# Side-chain swaps in an antibody Fv against an AsnC family regulator

The target was an AsnC family transcriptional regulator from Primorskyibacter.

Target sequence: MTTCVFVQIRCKPGTTYLVADAIALKEIHSELYSTSGEYDLLMKLYIPEGEDVGKFINSHMLDIDGLERTMTTMTFKAF

Starting Fv, with VH and VL each numbered sequentially: VH: QVQLVQSGAEVKKPGASVKVSCETSGYDFTIGIISWVRQAPGHGLEWMGWIYLYYGSKNYAQKLQGRVTMTTDTSTSTAYMELRSLRSDDTAVYYCARLVFFPGRKYYWGQGTLVTVSS VL: DIQMTQSPSSVSASVGDRVTITCRASQGISIVLAWFQHKPGKAPKLLIYAASRLQSGVPSRFSGSGSGTDFTLTISSLQPEDFATYYCQQYFRKAFTFGQGTRLEIK

The predicted pose of the binder on its target:
């Protein structure tokens, strides 16, 4: 069972495209958007069955320069 | 039409340096990364390093740290790879490759540059 | 750096055969793996990225699978143009690495 999650990503000033390129390089996301407000990017992805959500996300984001913080939102039901 | 055109073949002596150029066209130069890959005769592909074109951020293969420098010149849309303290086992064909991610992943290669290191 | 080990080193096959090439990473790399085809005198060609995603313009007889440390490239029905050397590459960490290659030869 895969889990759909959304990750909001805050980037250091001037680094949003650098962070977006680093995420895109790994191709783990299903959708990636630039956003307004407190966060700079919104990523949709599916966590593989049996994976810890936090560990999965952290292991893919570990070496991305320009990353300041993330906020992960779990989903329960799609309508 | 995207093209990557590399500089011509070079013959060098051990201890010298070589600088291979990779001129790009067909895309905004600042989009994506340039990766450098080489292949020695009778051997497989070896990744050397990459550079983010917009930011100039770089990462090199550990075995080449201290000997390789990757740079860009935005005014000429050209990427460079310099390898110093050449040895005979640096004889190889050197490729530049451009990876662009948006709107979709695209991978473009230069034609290759033969560098021969002989005493 | 993460080491990538391919097997077999070479395989001899006929047109129409199904061929499977494997790649093992020295540590977990999720699905962040690519497969390249390389022919003498030509630049390498990307076939598969993200372990299983087919690059635009690549024939559907090529497929990839795997995650973590074990990955497979499959060619379902070999064509004459498929005789080449195949490389896996991890791009999970900043320092990319290739496998040593698998030569696919005509029988």
């Amino acid at each position: 069972m895969t889990t759909c999650v959304f990750v909001q990503i805050r980037c250091k000033p001037g680094t949003t495209y650098l962070v977006a390129d680093a995420i895109a390089l790994k191709e783990i996301h299903s959708e990636l958007y630039s956003t307004s407000g407190e966060y700079d990017l919104l990523m949709k992805l599916y966590i593989p069955e049996g994976e810890d959500v936090g560990k999965f996300i952290n292991s893919h984001m570990l070496d991305i320069d320009g990353l300041e913080r993330t906020m992960t939102t779990m989903t329960f039901k799609a309508f | 039409q995207v093209q990557l055109v590399q500089s011509g073949a070079e013959v060098k002596k051990p201890g010298a340096s070589v600088k291979v150029s990779c001129e790009t066209s067909g895309y905004d130069f600042t989009i994506g990364i340039i990766s450098w890959v080489r292949q020695a005769p009778g051997h497989g592909l070896e990744w050397m390093g990459w550079i983010y074109l917009y930011y100039g951020s770089k990462n090199y293969a550990q075995k080449l740290q201290g000997r390789v420098t990757m740079t860009t010149d935005t005014s000429t849309s050209t990427a460079y790879m310099e390898l110093r303290s050449l040895r005979s086992d640096d004889t190889a064909v050197y490729y530049c490759a451009r990876l662009v991610f948006f709107p979709g992943r695209k991978y473009y290669w230069g034609q290759g540059t033969l560098v021969t290191v002989s005493s | 750096d993460i080491q990538m080990t391919q097997s077999p080193s070479s395989v001899s096959a006929s047109v129409g055969d199904r061929v499977t090439i494997t790649c093992r990473a020295s540590q977990g790399i999720s699905i962040v793996l690519a497969w390249f085809q390389h022919k003498p005198g030509k630049a390498p060609k990307l076939l598969i990225y993200a372990a299983s995603r087919l690059q635009s313009g690549v024939p559907s007889r090529f497929s990839g699978s795997g995650s973590g440390t074990d990955f497979t490239l499959t060619i379902s029905s070999l064509q004459p143009e498929d005789f080449a050397t195949y490389y896996c590459q991890q791009y999970f960490r900043k320092a990319f690495t290739f496998g040593q290659g698998t030569r696919l030869e005509i029988k």

All structures and changes in binding described here came from prediction, and none was measured.

## VH F101Y

With VH F101Y, the Fv was predicted to bind the target less readily than the starting design. The original phenylalanine in CDR-H3 lay against target residues D21, A24 and L25, a largely nonpolar patch of helix. Tyrosine added only a hydroxyl, yet the candidate could not be placed reliably on the target. The patch may have offered that group too little room or no suitable partner.

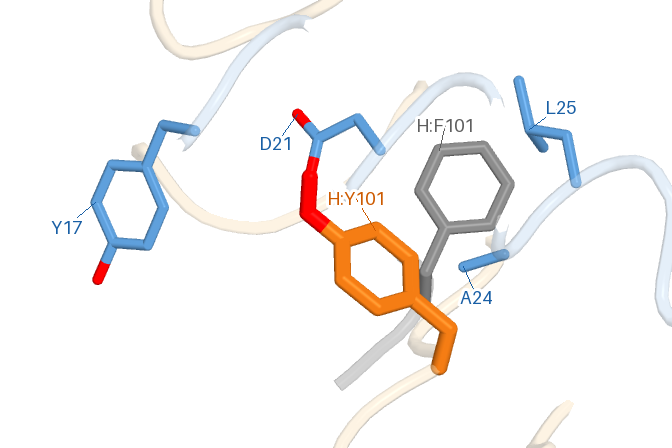
VH F101Y beside target Y17, D21, A24 and L25, with the old side chain in gray, the new one in orange and the target residues in blue. These views use one predicted model apiece and draw its polar contacts as dashes; the text counts only contacts that most of the models share.

## VL R93G

The VL R93G variant was predicted to bind worse. This CDR-L3 arginine sat near the like charge of target K26, but it also formed a hydrogen bond to the backbone of target S59. No dependable arrangement of the complex emerged with glycine. Losing the hydrogen bond and loosening the loop plausibly outweighed any relief from repulsion.

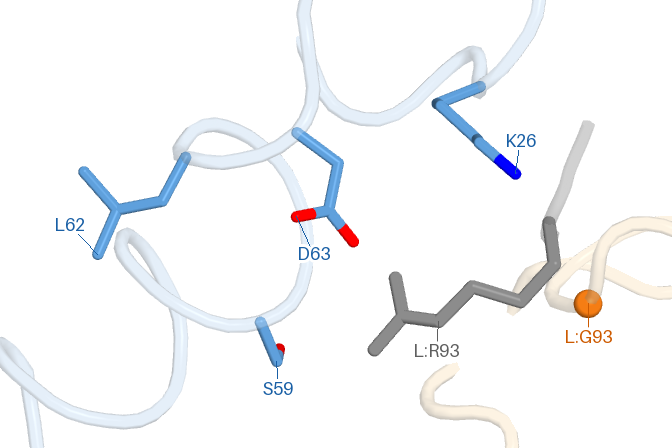
VL R93G with target K26, S59, L62 and D63.

## VL Y49D

The computed consequence of VL Y49D was weakened binding. Although it belonged to the framework, the tyrosine rested against target E27. The candidate's position on the target was uncertain, but aspartate would have removed a broad ring and brought a negative charge near a glutamate, and either change could account for the loss.

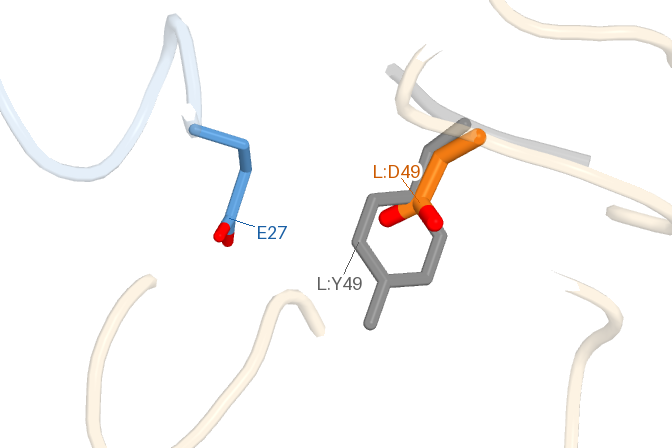
VL Y49D near target E27, with the variant laid onto the earlier design's pose.

## VL A50H

Carrying VL A50H, the Fv was expected to engage the target less readily. The CDR-L2 alanine only grazed target E27, and histidine yielded no trustworthy model of the complex. A light contact need not mean that space is available, and the imidazole ring may have crowded a spot suited to a methyl group.

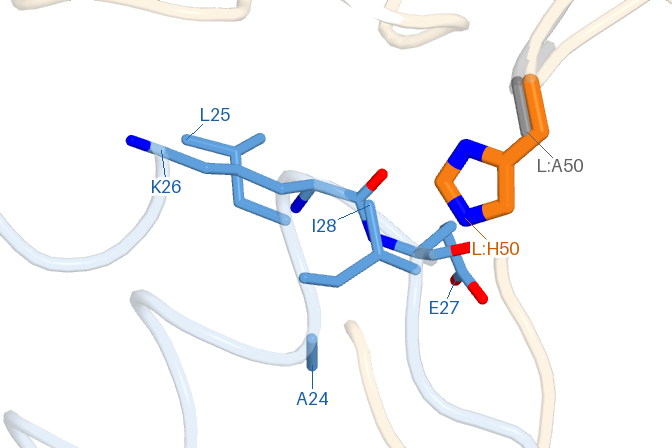
VL A50H, overlaid on the earlier design's pose, beside target residues A24 to I28.

## VH R105V

The VH R105V variant was predicted to bind far worse. The CDR-H3 arginine had both leaned on target E27 and formed a salt bridge with it, whereas the valine candidate had no well-defined placement. A short, uncharged side chain can supply neither the reach nor the charge of arginine, so the result suggested that this pairing was an important anchor.

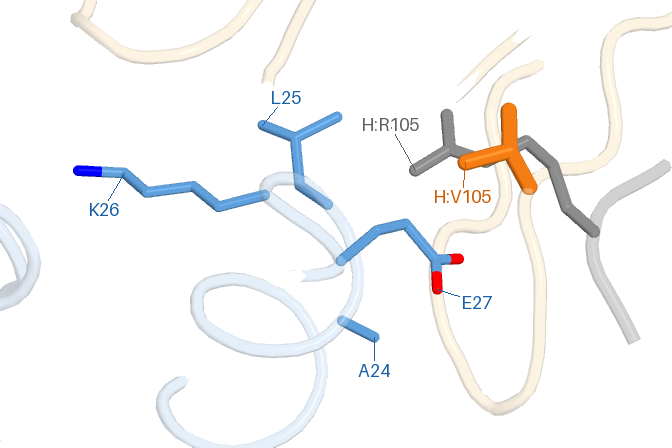
VH R105V, overlaid on the earlier design's pose, with target A24, L25, K26 and E27.

## VL Y91R

VL Y91R left predicted binding about the same. The CDR-L3 tyrosine had packed against target L25 and K26, and arginine exchanged those contacts for a salt bridge with target E27. The new attraction may have roughly repaid the lost packing, perhaps adding little because that glutamate already had partners in VH R105 and VL R53. The starting design remained the running best.

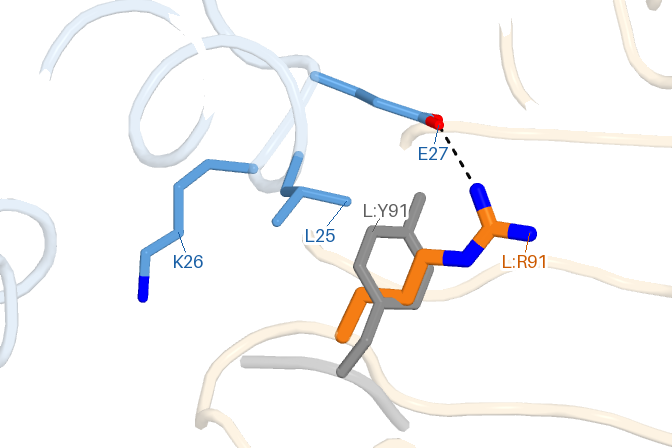
VL Y91R with target L25, K26 and E27.

## VH F101N

After the VH F101N swap, the Fv was predicted to bind less readily. A small amide replaced the CDR-H3 ring that had covered target D21, A24 and L25, and no reliable binding geometry was found. Since tyrosine had also done worse, the position appeared to prefer a wholly nonpolar side chain of about the size of phenylalanine.

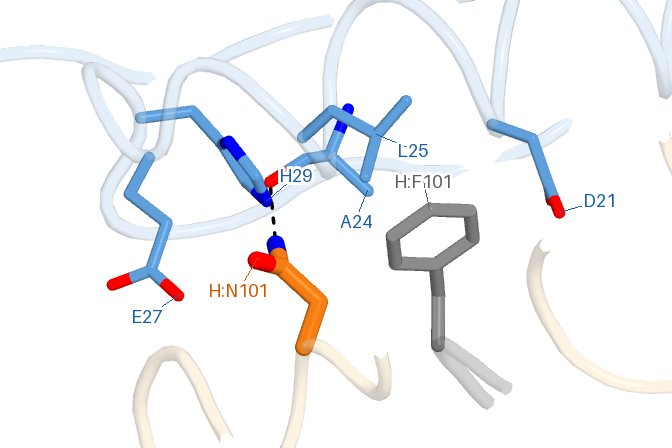
VH F101N among target D21, A24, L25, E27 and H29.

## VL K94Y

The VL K94Y variant was computed to bind worse. This CDR-L3 lysine lay along target D63, hydrogen-bonded to it through the backbone and formed a salt bridge with target D65. The candidate's contacts could not be assigned with confidence. Tyrosine could in principle keep a backbone bond, so the missing positive charge beside this acidic loop seemed the likelier cause.

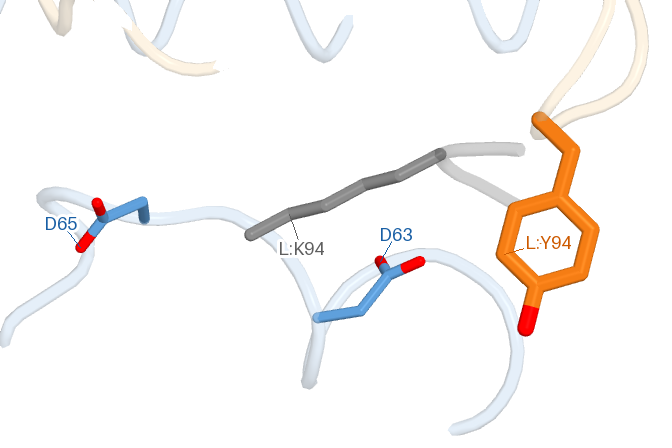
VL K94Y beside target D63 and D65.

## VH S57V

The predicted consequence of VH S57V was strengthened binding. The CDR-H2 serine had made no persistent contact, while valine brushed target L18 and D65. Elsewhere, VL R93 gained packing against target L62, and VL Y91 lost its contact with target K26. Extra nonpolar surface near the leucine may have helped, although the touch was light and the wider adjustment could also have contributed. This candidate became the running best.

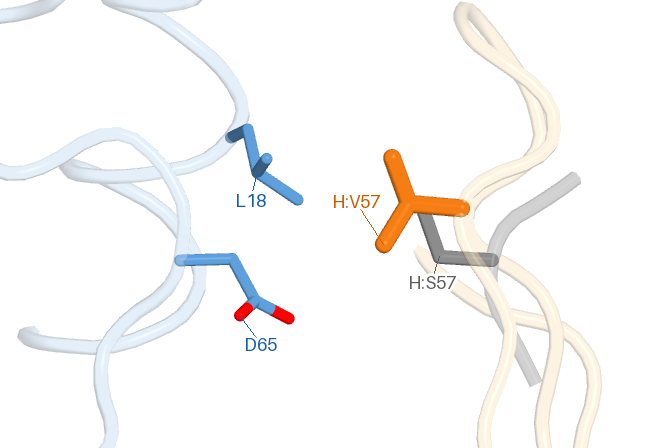
VH S57V with target L18 and D65.

## VL F96Y

With VL F96Y added to the new running best, the Fv was predicted to bind far less readily. The CDR-L3 phenylalanine had pressed against target L25, and the tyrosine candidate gave no convincing complex. As at VH F101, a hydroxyl had been added to a ring touching this leucine. Burying a polar group without a hydrogen-bond partner is costly, which could explain both results.

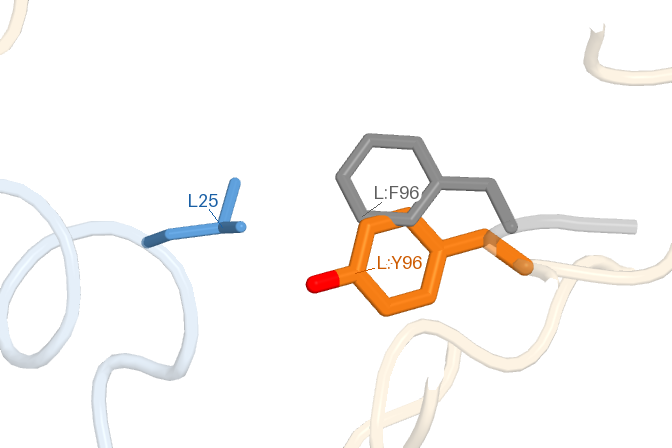
VL F96Y beside target L25.

## VH I31P

The VH I31P variant was predicted to bind better. Isoleucine at this CDR-H1 position had no lasting contact with the target, and proline only just reached target D21. VH I33 gained packing against target L25, while VH Y55 lost its hydrogen bond to the backbone of target G14 and VH R105 lost its packing, though not its salt bridge, with target E27.

These mixed changes did not clearly explain the gain. Proline restricts the backbone and may have held the loop in a shape that brought VH I33 onto the target. The swap joined VH S57V in the running best.

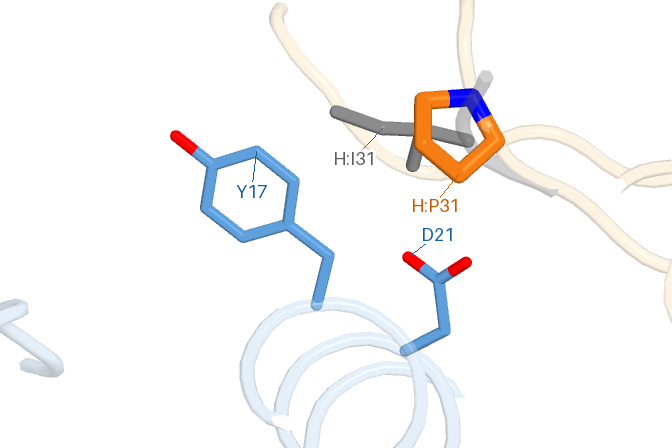
VH I31P with target Y17 and D21.

## VH F29Y

The modelled effect of VH F29Y was roughly preserved binding. Neither residue at this CDR-H1 position made steady contact with the target, although VH V57 lost its contact with target L18 in the candidate. The hydroxyl was probably tolerated because it lay outside the interface. The swap was not carried forward.

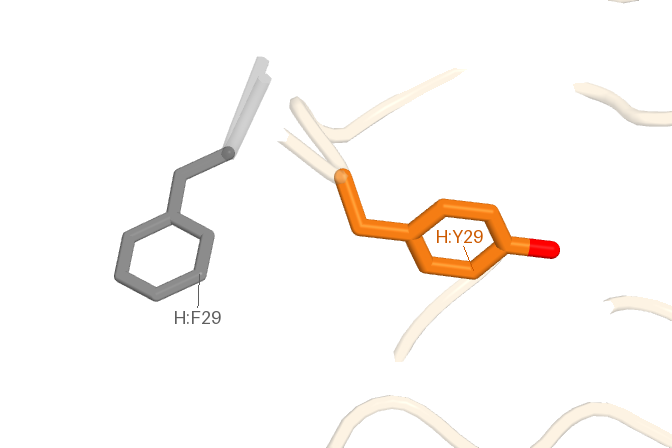
VH F29Y, with the old binder laid onto the new pose and no target residue close enough to be drawn.

## VL F92L

Bearing VL F92L, the Fv was expected to bind far less readily. Both residues at this CDR-L3 position made a backbone hydrogen bond to target K26 and touched target H60, but leucine packed against target K26 in place of S59. Hydrophobic character alone thus seemed insufficient, and the flat ring may have covered target S59 and H60 in a way that a branched side chain could not.

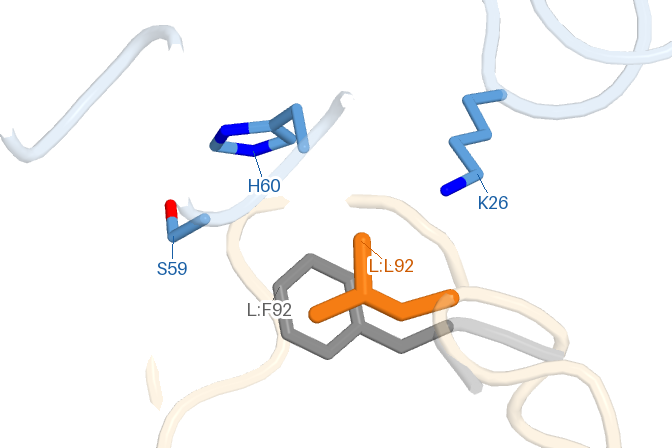
VL F92L with target K26, S59 and H60.

## VL S30V

The VL S30V variant was predicted to bind much worse. The CDR-L1 serine had both touched target H60 and hydrogen-bonded to it. Valine kept only the packing, which pointed to the lost hydrogen bond as the cause. The same exchange had helped at VH position 57, but there the serine had no target partner to lose.

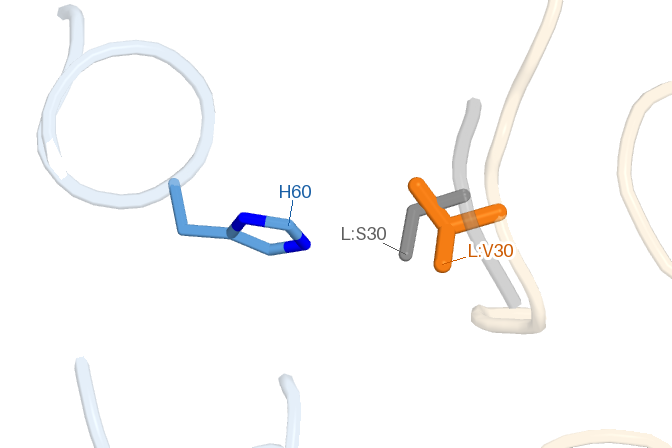
VL S30V beside target H60.

## VL V32A

VL V32A resulted in greatly weakened predicted binding. The CDR-L1 valine had rested on target K26, whereas alanine made no stable contact. VH I33 also lost its packing against target L25, as did VL F92 against target S59. Because removing two methyl groups affected both chains, the valine may have helped to seat the whole Fv.

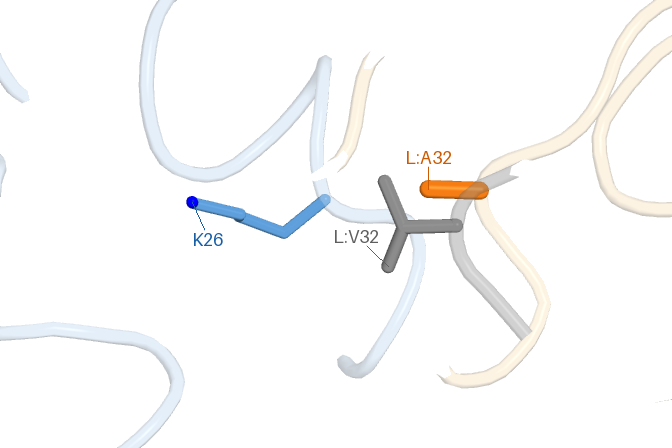
VL V32A beside target K26.

## VL F96W

With VL F96W, the Fv was predicted to bind the target more readily. Tryptophan packed against target L25 from CDR-L3, as phenylalanine had, so no new partner explained the gain. The larger indole may have covered the leucine more fully. Set beside the tyrosine result, this suggested that the position had room for a broader ring but did not accept a hydroxyl at its tip. The swap was kept.

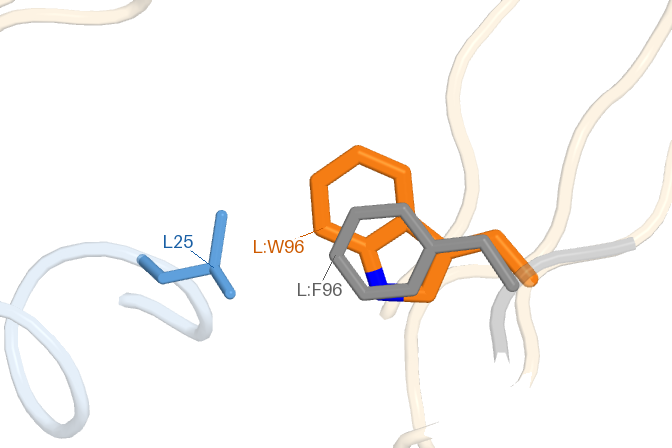
VL F96W beside target L25.

## VH I31P + VH S57V + VL F96W

The best design overall combined VH I31P + VH S57V + VL F96W. It was predicted to bind far better than the starting Fv, and its interface was modelled with moderate confidence.

Final sequence: VH: QVQLVQSGAEVKKPGASVKVSCETSGYDFTPGIISWVRQAPGHGLEWMGWIYLYYGVKNYAQKLQGRVTMTTDTSTSTAYMELRSLRSDDTAVYYCARLVFFPGRKYYWGQGTLVTVSS VL: DIQMTQSPSSVSASVGDRVTITCRASQGISIVLAWFQHKPGKAPKLLIYAASRLQSGVPSRFSGSGSGTDFTLTISSLQPEDFATYYCQQYFRKAWTFGQGTRLEIK

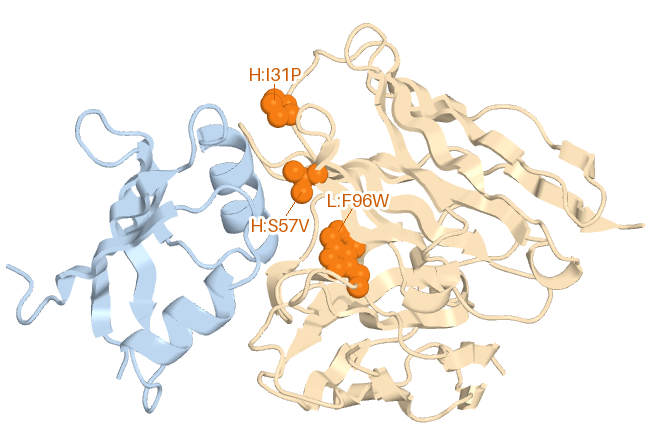
The whole final complex, with the target in pale blue, the binder in pale orange and the side chains that differ from the start as orange spheres.

The predictions favored nonpolar cover for the target helix running from Y17 to L25. In the final design, VH Y52 and Y55 lay around target L18, VH F101 and F102 met target A24, and VH F101, VL Y91 and VL W96 gathered on target L25. Among the residues tried, phenylalanine was preferred at VH 101 and tryptophan at VL 96, with valine at VH 57 and proline at VH 31 along the margins. Nearby, the target's K26 was best served by the bulk of valine at VL 32, and its S59 and H60 by an aromatic ring at VL 92 and a hydrogen-bonding serine at VL 30.

The predictions also favored positive partners for the acidic loops, with VH R105 and VL R53 facing target E27 and VL K94 facing target D63 and D65. Arginine at VL 93 was worth keeping despite the nearby like charge, as were tyrosine at VL 49 and a small residue at VL 50. The changes to avoid were adding hydroxyls to the phenylalanines touching target L25, placing negative charge or extra bulk in the VL positions 49 and 50 beside target E27, and trimming side chains that already supplied a salt bridge, a hydrogen bond or close packing.